A site built mostly from loops poses a mixed chemical problem: a binder must cover nonpolar side chains while accommodating the charges and exposed backbone beside them. Here that surface belonged to a proteinase inhibitor I42 chagasin domain-containing protein from Thermoanaerobaculum, and the binder was a 71-residue minibinder. All structures and binding effects described here were computed, not measured.

Target sequence: MSRKGTLACAFIALLVLGGCGGKKEKSGKTVKLPCSVTWTKTDIVVKPGQKLSLTVRGELRGGQWLFGPEGTAEHPEWARYSLVPEWPHLAVIGKVGEDGDPFLVGKEFSGTTVRGGELYLGINDLDAENNDGSFEVTVVLQ

Starting binder sequence: MIEKLKLSEKTRAVAIEYLDIATGKKKASKPFKRTASDGERFAYLRDLFIENGIKLSPSKMYKIFQVVKAA

Modelled complex:
Amino acid sequence: MSRKGTLACAFIALLVLGGCGGKKEKSGKTVKLPCSVTWTKTDIVVKPGQKLSLTVRGELRGGQWLFGPEGTAEHPEWARYSLVPEWPHLAVIGKVGEDGDPFLVGKEFSGTTVRGGELYLGINDLDAENNDGSFEVTVVLQ
Amino acid sequence: MIEKLKLSEKTRAVAIEYLDIATGKKKASKPFKRTASDGERFAYLRDLFIENGIKLSPSKMYKIFQVVKAA
């Protein structure tokens, strides 16, 4: 009569349920955005329904002043020289298609496009030729 | 070419009026310098549309301006 059933073995199931997240393998494309033109054609084509993500670095020189990609609202009298007076002057802007309506970018933008076409990036300034510098824009399409 | 744009008759008439002012065929009723910057010229055209009760999207306005600037 012998009763020894000691469980000394524990199965350690290391459950590595690595969810391969749905990471896209698209690396961002970097576009140089001259501050001296209102609209720049990027040669990047956006399909309807794609998610467009933009991240902007750099500075715009206007005369003796430096501005970020958000532009400025501190000079209301400059709004009459903006393409879109309701947005900060000198802000980074975008559109999809040559005839697309502008959208505000600033320092970063993320949105799903309803129309397809070529991506344009721009500056909210109709007198852009007096500006100097360039922004660096990272473009990601999903 | 302004005639290739799809514009209402009223919108087209205002754009032509601006073009006549900008080319010296018509006297401006408000100050207009022929050497004015693009921003000042655009603002003049935009004000002209506003005075005539015409609302245009920013893209349509910009397209009209580029056409009349090149004429």

In the starting model, binder helix 2 and the loop before it lay along target R80–S82, L126 and D127. Helix 3 faced target T38, W39, L83, V84, L126 and the loop from D99 to P102. Each set of changes was made to the binder in the best design so far and compared with that design.

## Design 1

D38Q/E40F/F42M/R46D changed helix 2. The backbone of D38 had hydrogen-bonded to target D127, E40 and F42 had rested on target Y81 and L126, respectively, and R46 had hydrogen-bonded to the backbone of target R80 and S82. Predicted binding was greatly reduced, and no reliable complex emerged. Aspartate cannot replace arginine as a hydrogen-bond donor, although any of the changes could have contributed. The starting design was kept.

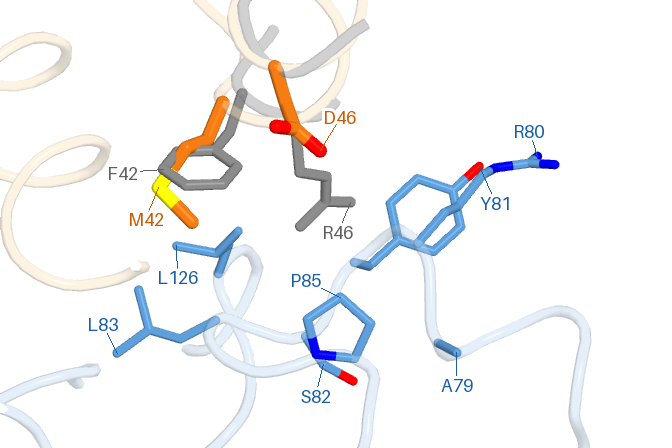
R46D and F42M overlaid on the earlier pose near target R80–L83 and L126, with old side chains gray, new ones orange and target residues blue. Only one of the repeated predictions is pictured each time, with dashes for its possible hydrogen bonds; the description keeps to bonds found in a majority of the models.

## Design 2

R46Q/S59A/Y62M/K63I involved R46 and part of helix 3. S59 had hydrogen-bonded to the backbone of target G100, Y62 had nestled among target T38, W39, L83 and L126, and K63 had formed a salt bridge with target D99. The set was predicted to be strongly deleterious and was dropped. The binder could not be placed with confidence, perhaps because positive charges, a hydroxyl donor and an aromatic ring were removed together.

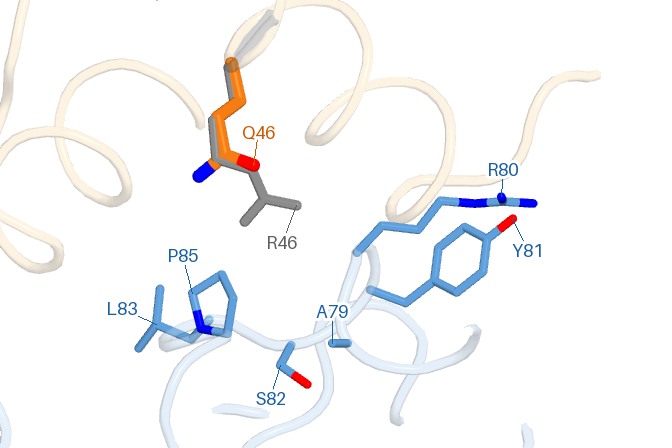
R46Q overlaid on the earlier pose beside target R80, S82 and P85.

## Design 3

S59T added a methyl group to the helix 3 residue that hydrogen-bonded to the backbone of target G100. Predicted binding improved, making this the best design so far. T59 kept the hydrogen bond and also packed against target D99. Threonine probably suited this loop because it supplied extra contact surface without giving up the hydroxyl.

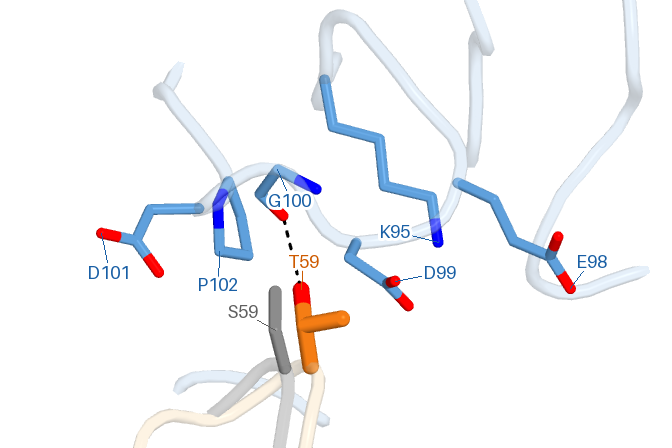
S59T beside target D99 and G100.

## Design 4

In S37N/R46K/P58M/K63A, the replaced S37 had hydrogen-bonded to target D127, and P58 had sat against target L83, V84 and P102. R46 and K63 had provided the backbone hydrogen bonds and salt bridge already described. A large reduction in predicted binding followed, with no dependable pose, and the set was discarded. Lysine preserved the charge at position 46 but lacks arginine's broad array of donors, one of several possible causes.

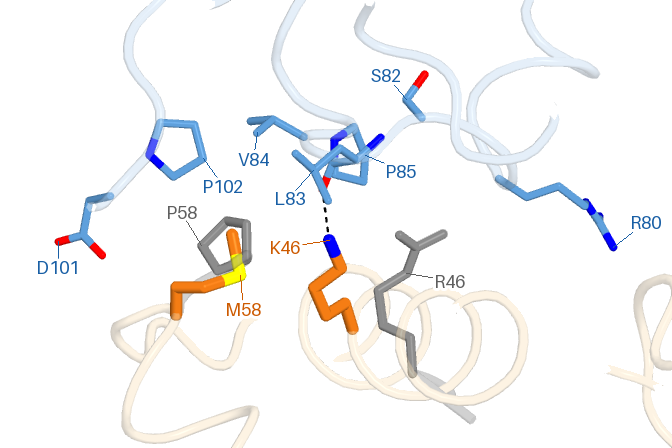
R46K and P58M near target R80, S82, V84 and P102.

## Design 5

P58K replaced only the helix 3 proline that lay against target L83, V84 and P102. This change was predicted to be strongly deleterious, left the binding mode uncertain and was not retained. A long, charged side chain probably fitted poorly on a nonpolar patch that had accommodated a compact ring. Proline may also have helped shape this end of the helix.

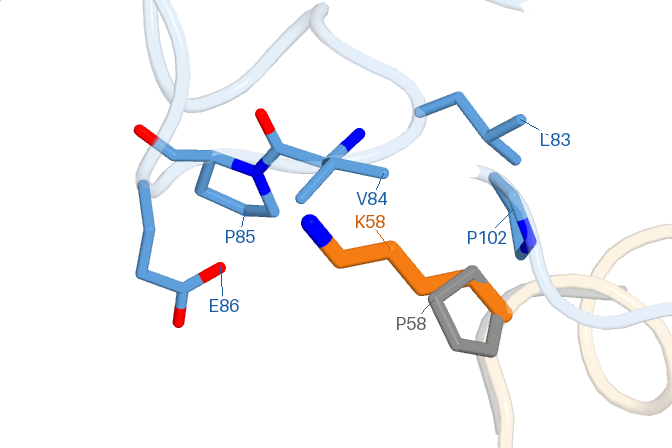
P58K overlaid on the earlier pose near target L83, V84 and P102.

## Design 6

E51D shortened an acidic side chain in helix 2 that had no persistent contact with the target. The change was predicted to be beneficial and was carried forward. D51 likewise made no lasting contact, but new packing appeared elsewhere: binder F42 against target L83, R46 against target P85, and F65 against target L126. The effect was presumably indirect, perhaps through a small adjustment of the helices.

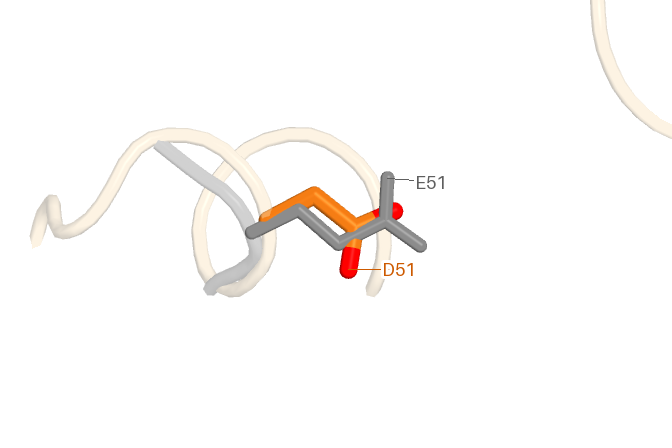
E51D, with no target residue close enough to be drawn.

## Design 7

D38G/T59S paired a helix 2 change with a return to serine at position 59. D38 had bonded through its backbone to target D127 while carrying its charge near the similarly charged target E129; T59 had contacted target D99 and G100. Predicted binding fell sharply, so neither change was kept.

G38 only grazed target D127, and S59 retained the hydrogen bond to target G100 but lost the packing. Binder F42 and F65 also came away from target L83 and L126, respectively. Glycine's flexibility may have loosened helix 2, outweighing any relief of charge repulsion, while the reversal at position 59 probably added to the loss.

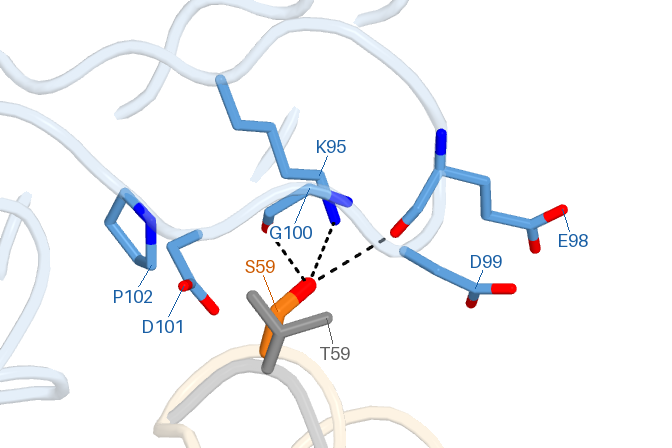
T59S beside target D99 and G100.

## Design 8

D38F/Y62V replaced the aspartate next to target D127 and E129 and the tyrosine surrounded by target T38, W39, L83 and L126. The pair greatly reduced predicted binding and was set aside. No trustworthy pose was available to inspect. Valine was probably too short to span the surface covered by tyrosine, but its effect could not be separated from that of D38F.

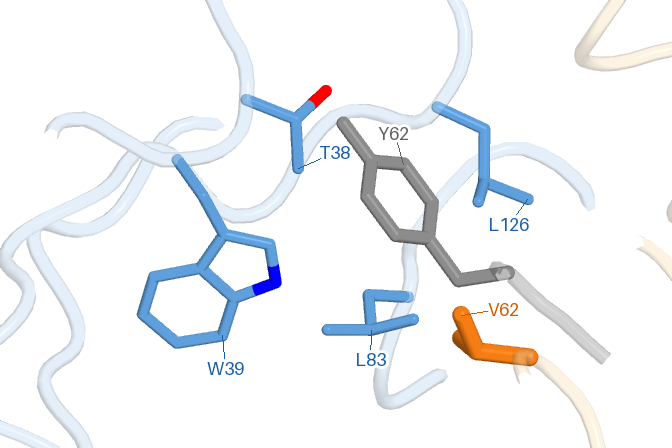
Y62V among target T38, W39, L83 and L126.

## Design 9

F32Y/M61L altered a loop residue and a helix 3 residue, neither in regular contact with the target. Predicted binding was improved, and this became the best design so far. Y32 and L61 also stayed off the interface. The contacts did not explain the gain, which could not be assigned to either change alone.

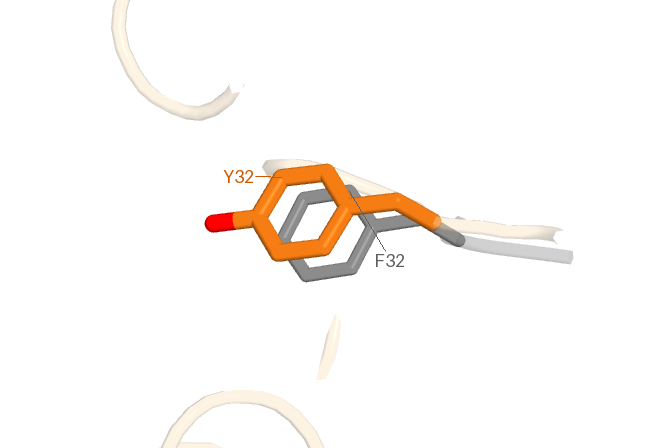
F32Y, with no target residue within drawing range.

## Design 10

E40V put a small, branched nonpolar residue in place of the helix 2 glutamate that leaned on target Y81. The change was predicted to be roughly neutral, and E40 was retained. Valine still packed against target Y81, suggesting that this contact did not require a negative charge.

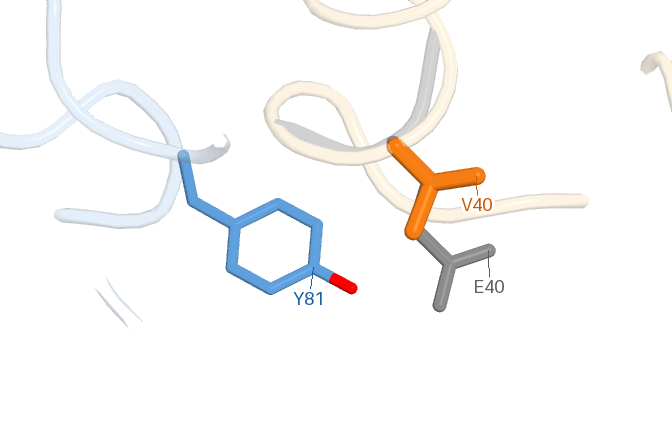
E40V beside target Y81.

## Design 11

F42G removed the helix 2 ring that covered target L83 and L126. Predicted binding was greatly reduced, and the phenylalanine stayed. G42 scarcely reached target L126, and binder Y62 lost its contact with that leucine too. Binder A43 now met target Y81, while D38 pressed against target D127, bringing like charges together. The ring thus seemed both to bury nonpolar surface and to keep its neighbors in position, although glycine may also have weakened the helix.

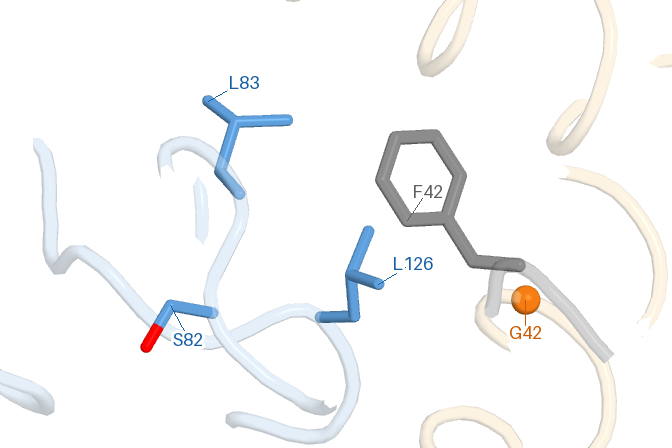
F42G near target L83 and L126.

## Design 12

F65G removed the helix 3 ring that touched target L126. It was predicted to be deleterious and was not adopted. G65 made no stable contact, and binder F42 lost its packing on target L83. Binder A43 gained contact with target Y81 and R46 a hydrogen bond to the backbone of target L83, evidently without compensating. The smaller penalty than for F42G suggested a supporting role for F65 in the same nonpolar cluster.

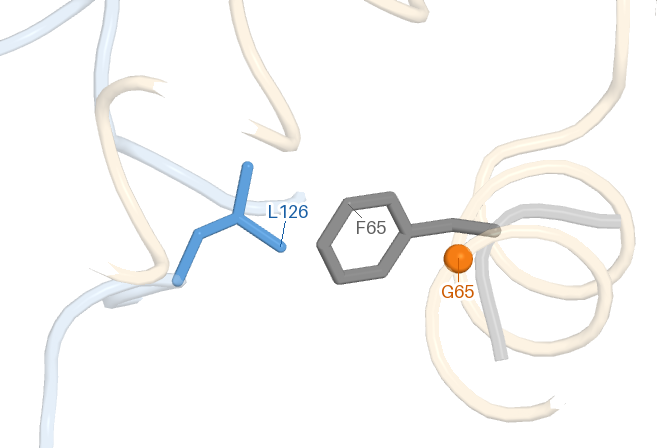
F65G beside target L126.

## Design 13

E40D/R46K/Y62F/F65N spanned both interface helices. E40 had contacted target Y81, R46 had engaged target R80, S82 and P85, and Y62 and F65 had shared target L126, with Y62 also reaching target T38, W39 and L83. Predicted binding dropped steeply, no convincing complex formed in the model, and the set was rejected. Most of these changes were chemically conservative, but shorter reach, fewer donors and a lost ring may have added up.

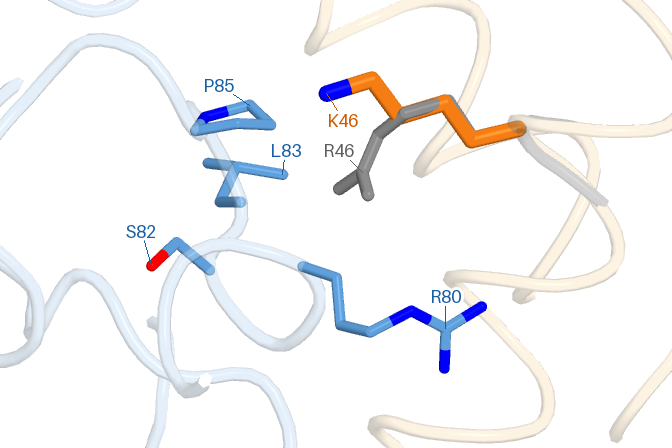
R46K overlaid on the earlier pose near target R80, S82 and P85.

## Design 14

E40L placed leucine at the position where glutamate lay against target Y81. Predicted binding was reduced, so glutamate remained. L40 still packed on target Y81, and the contacts did not explain the loss. Because valine had been neutral, removal of the charge alone was an unlikely cause; leucine's longer, branched shape may have fitted less well.

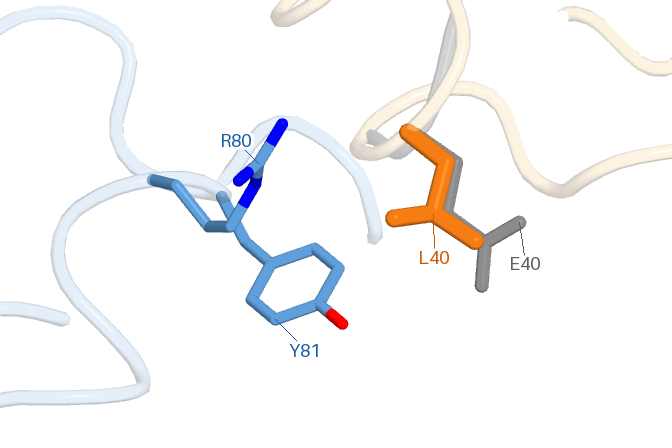
E40L near target R80 and Y81.

## Design 15

I2L/S8D/I16E/D20L changed positions 2 and 8 in the N-terminal loop region and positions 16 and 20 in helix 1, none of which consistently touched the target. Together they were predicted to be beneficial, giving a new best design so far. The replacements made no sustained target contacts either. An effect on the binder's fold or overall charge was possible, but no individual change could be credited.

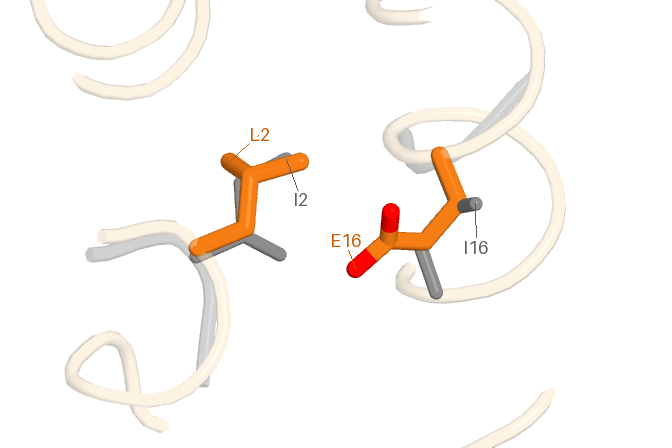
I2L and I16E, with no target residue near enough to be shown.

## Design 16

A43F enlarged a helix 2 alanine that sat against target R80 in the best design so far. The change was predicted to be strongly deleterious and was abandoned. With no reliable pose, the cause remained an inference: a phenyl ring probably could not fit where a methyl group already met the target.

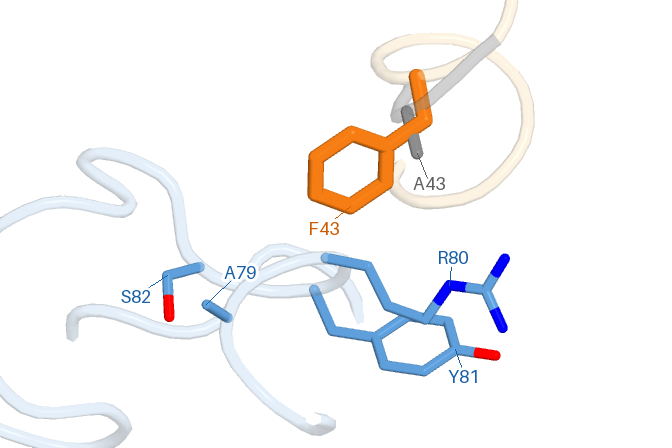
A43F beside target A79–S82.

## Design 17

S37K/F42M/T59H/Y62H replaced the hydrogen-bond partners of target D127 and G100, namely S37 and T59, along with the F42 and Y62 rings over target L83 and L126. The outcome was a large reduction in predicted binding, and none of the changes was kept. The binder's placement became uncertain. Larger residues may have disrupted the short hydrogen bonds, while methionine and histidine may have covered the leucines less well.

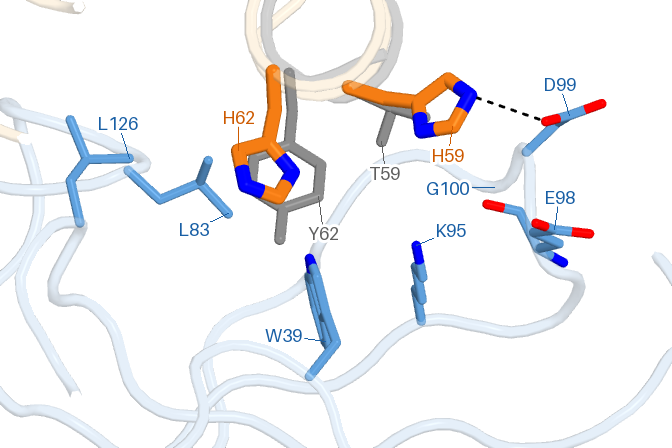
T59H and Y62H near target W39, L83, D99, G100 and L126.

## Design 18

S37K/G39M/E40W/R46Y altered helix 2 and the loop before it. S37 and the backbone of G39 had hydrogen-bonded to target D127. E40 by now formed a salt bridge with target R80 and both hydrogen-bonded to and packed on target Y81, while R46 held target R80, S82 and P85. Predicted binding was greatly reduced, with no credible pose, and the set was not carried forward. Crowding near target D127 and the loss of polar contacts were both plausible causes.

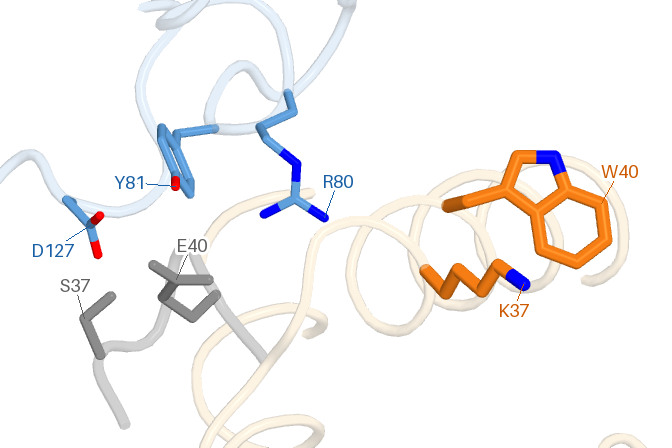
E40W and S37K overlaid on the earlier pose near target R80, Y81 and D127.

## Overall result and preferences of the site

Design 15 was the best overall, with a confidently modelled interface and greatly improved predicted binding relative to the start. It carried I2L/S8D/I16E/D20L/F32Y/E51D/S59T/M61L, of which only S59T lay in steady contact with the target.

Final binder sequence: MLEKLKLDEKTRAVAEEYLLIATGKKKASKPYKRTASDGERFAYLRDLFIDNGIKLSPTKLYKIFQVVKAA

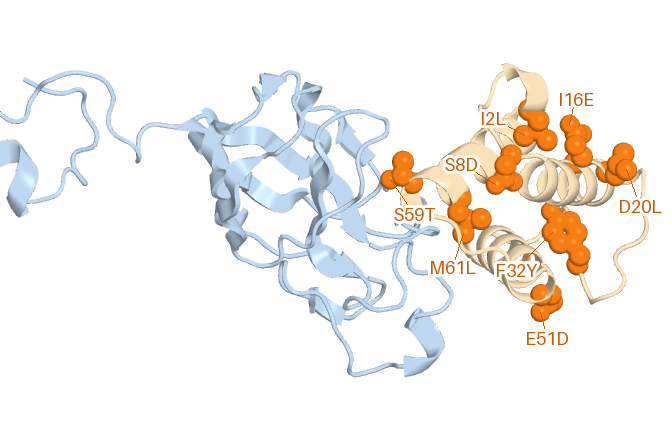
The whole final complex, with the target pale blue, the binder pale orange and side chains that differ from the start shown as orange spheres.

The predictions favored an aromatic cluster over target L83 and L126, formed by binder F42 and Y62 and supported by F65. They also favored compact residues at close approaches: proline at binder position 58 against target L83, V84 and P102, alanine at 43 against target R80, and threonine at 59 to pack on target D99 and bond to the backbone of target G100.

Around this core, the favored design presented binder S37 and the backbone of D38 and G39 to target D127, R46 to the backbone of target R80 and S82, K63 to target D99, and E40 and D47 to target R80. Apart from E40, which tolerated valine, these polar residues were changed only in combination or not at all, so their individual importance remained uncertain, as did that of Y62. The clearest choices to avoid for predicted binding were glycine at 42 or 65, lysine at 58, phenylalanine at 43 and leucine at 40. With the interface preserved, the predictions also favored some changes away from it.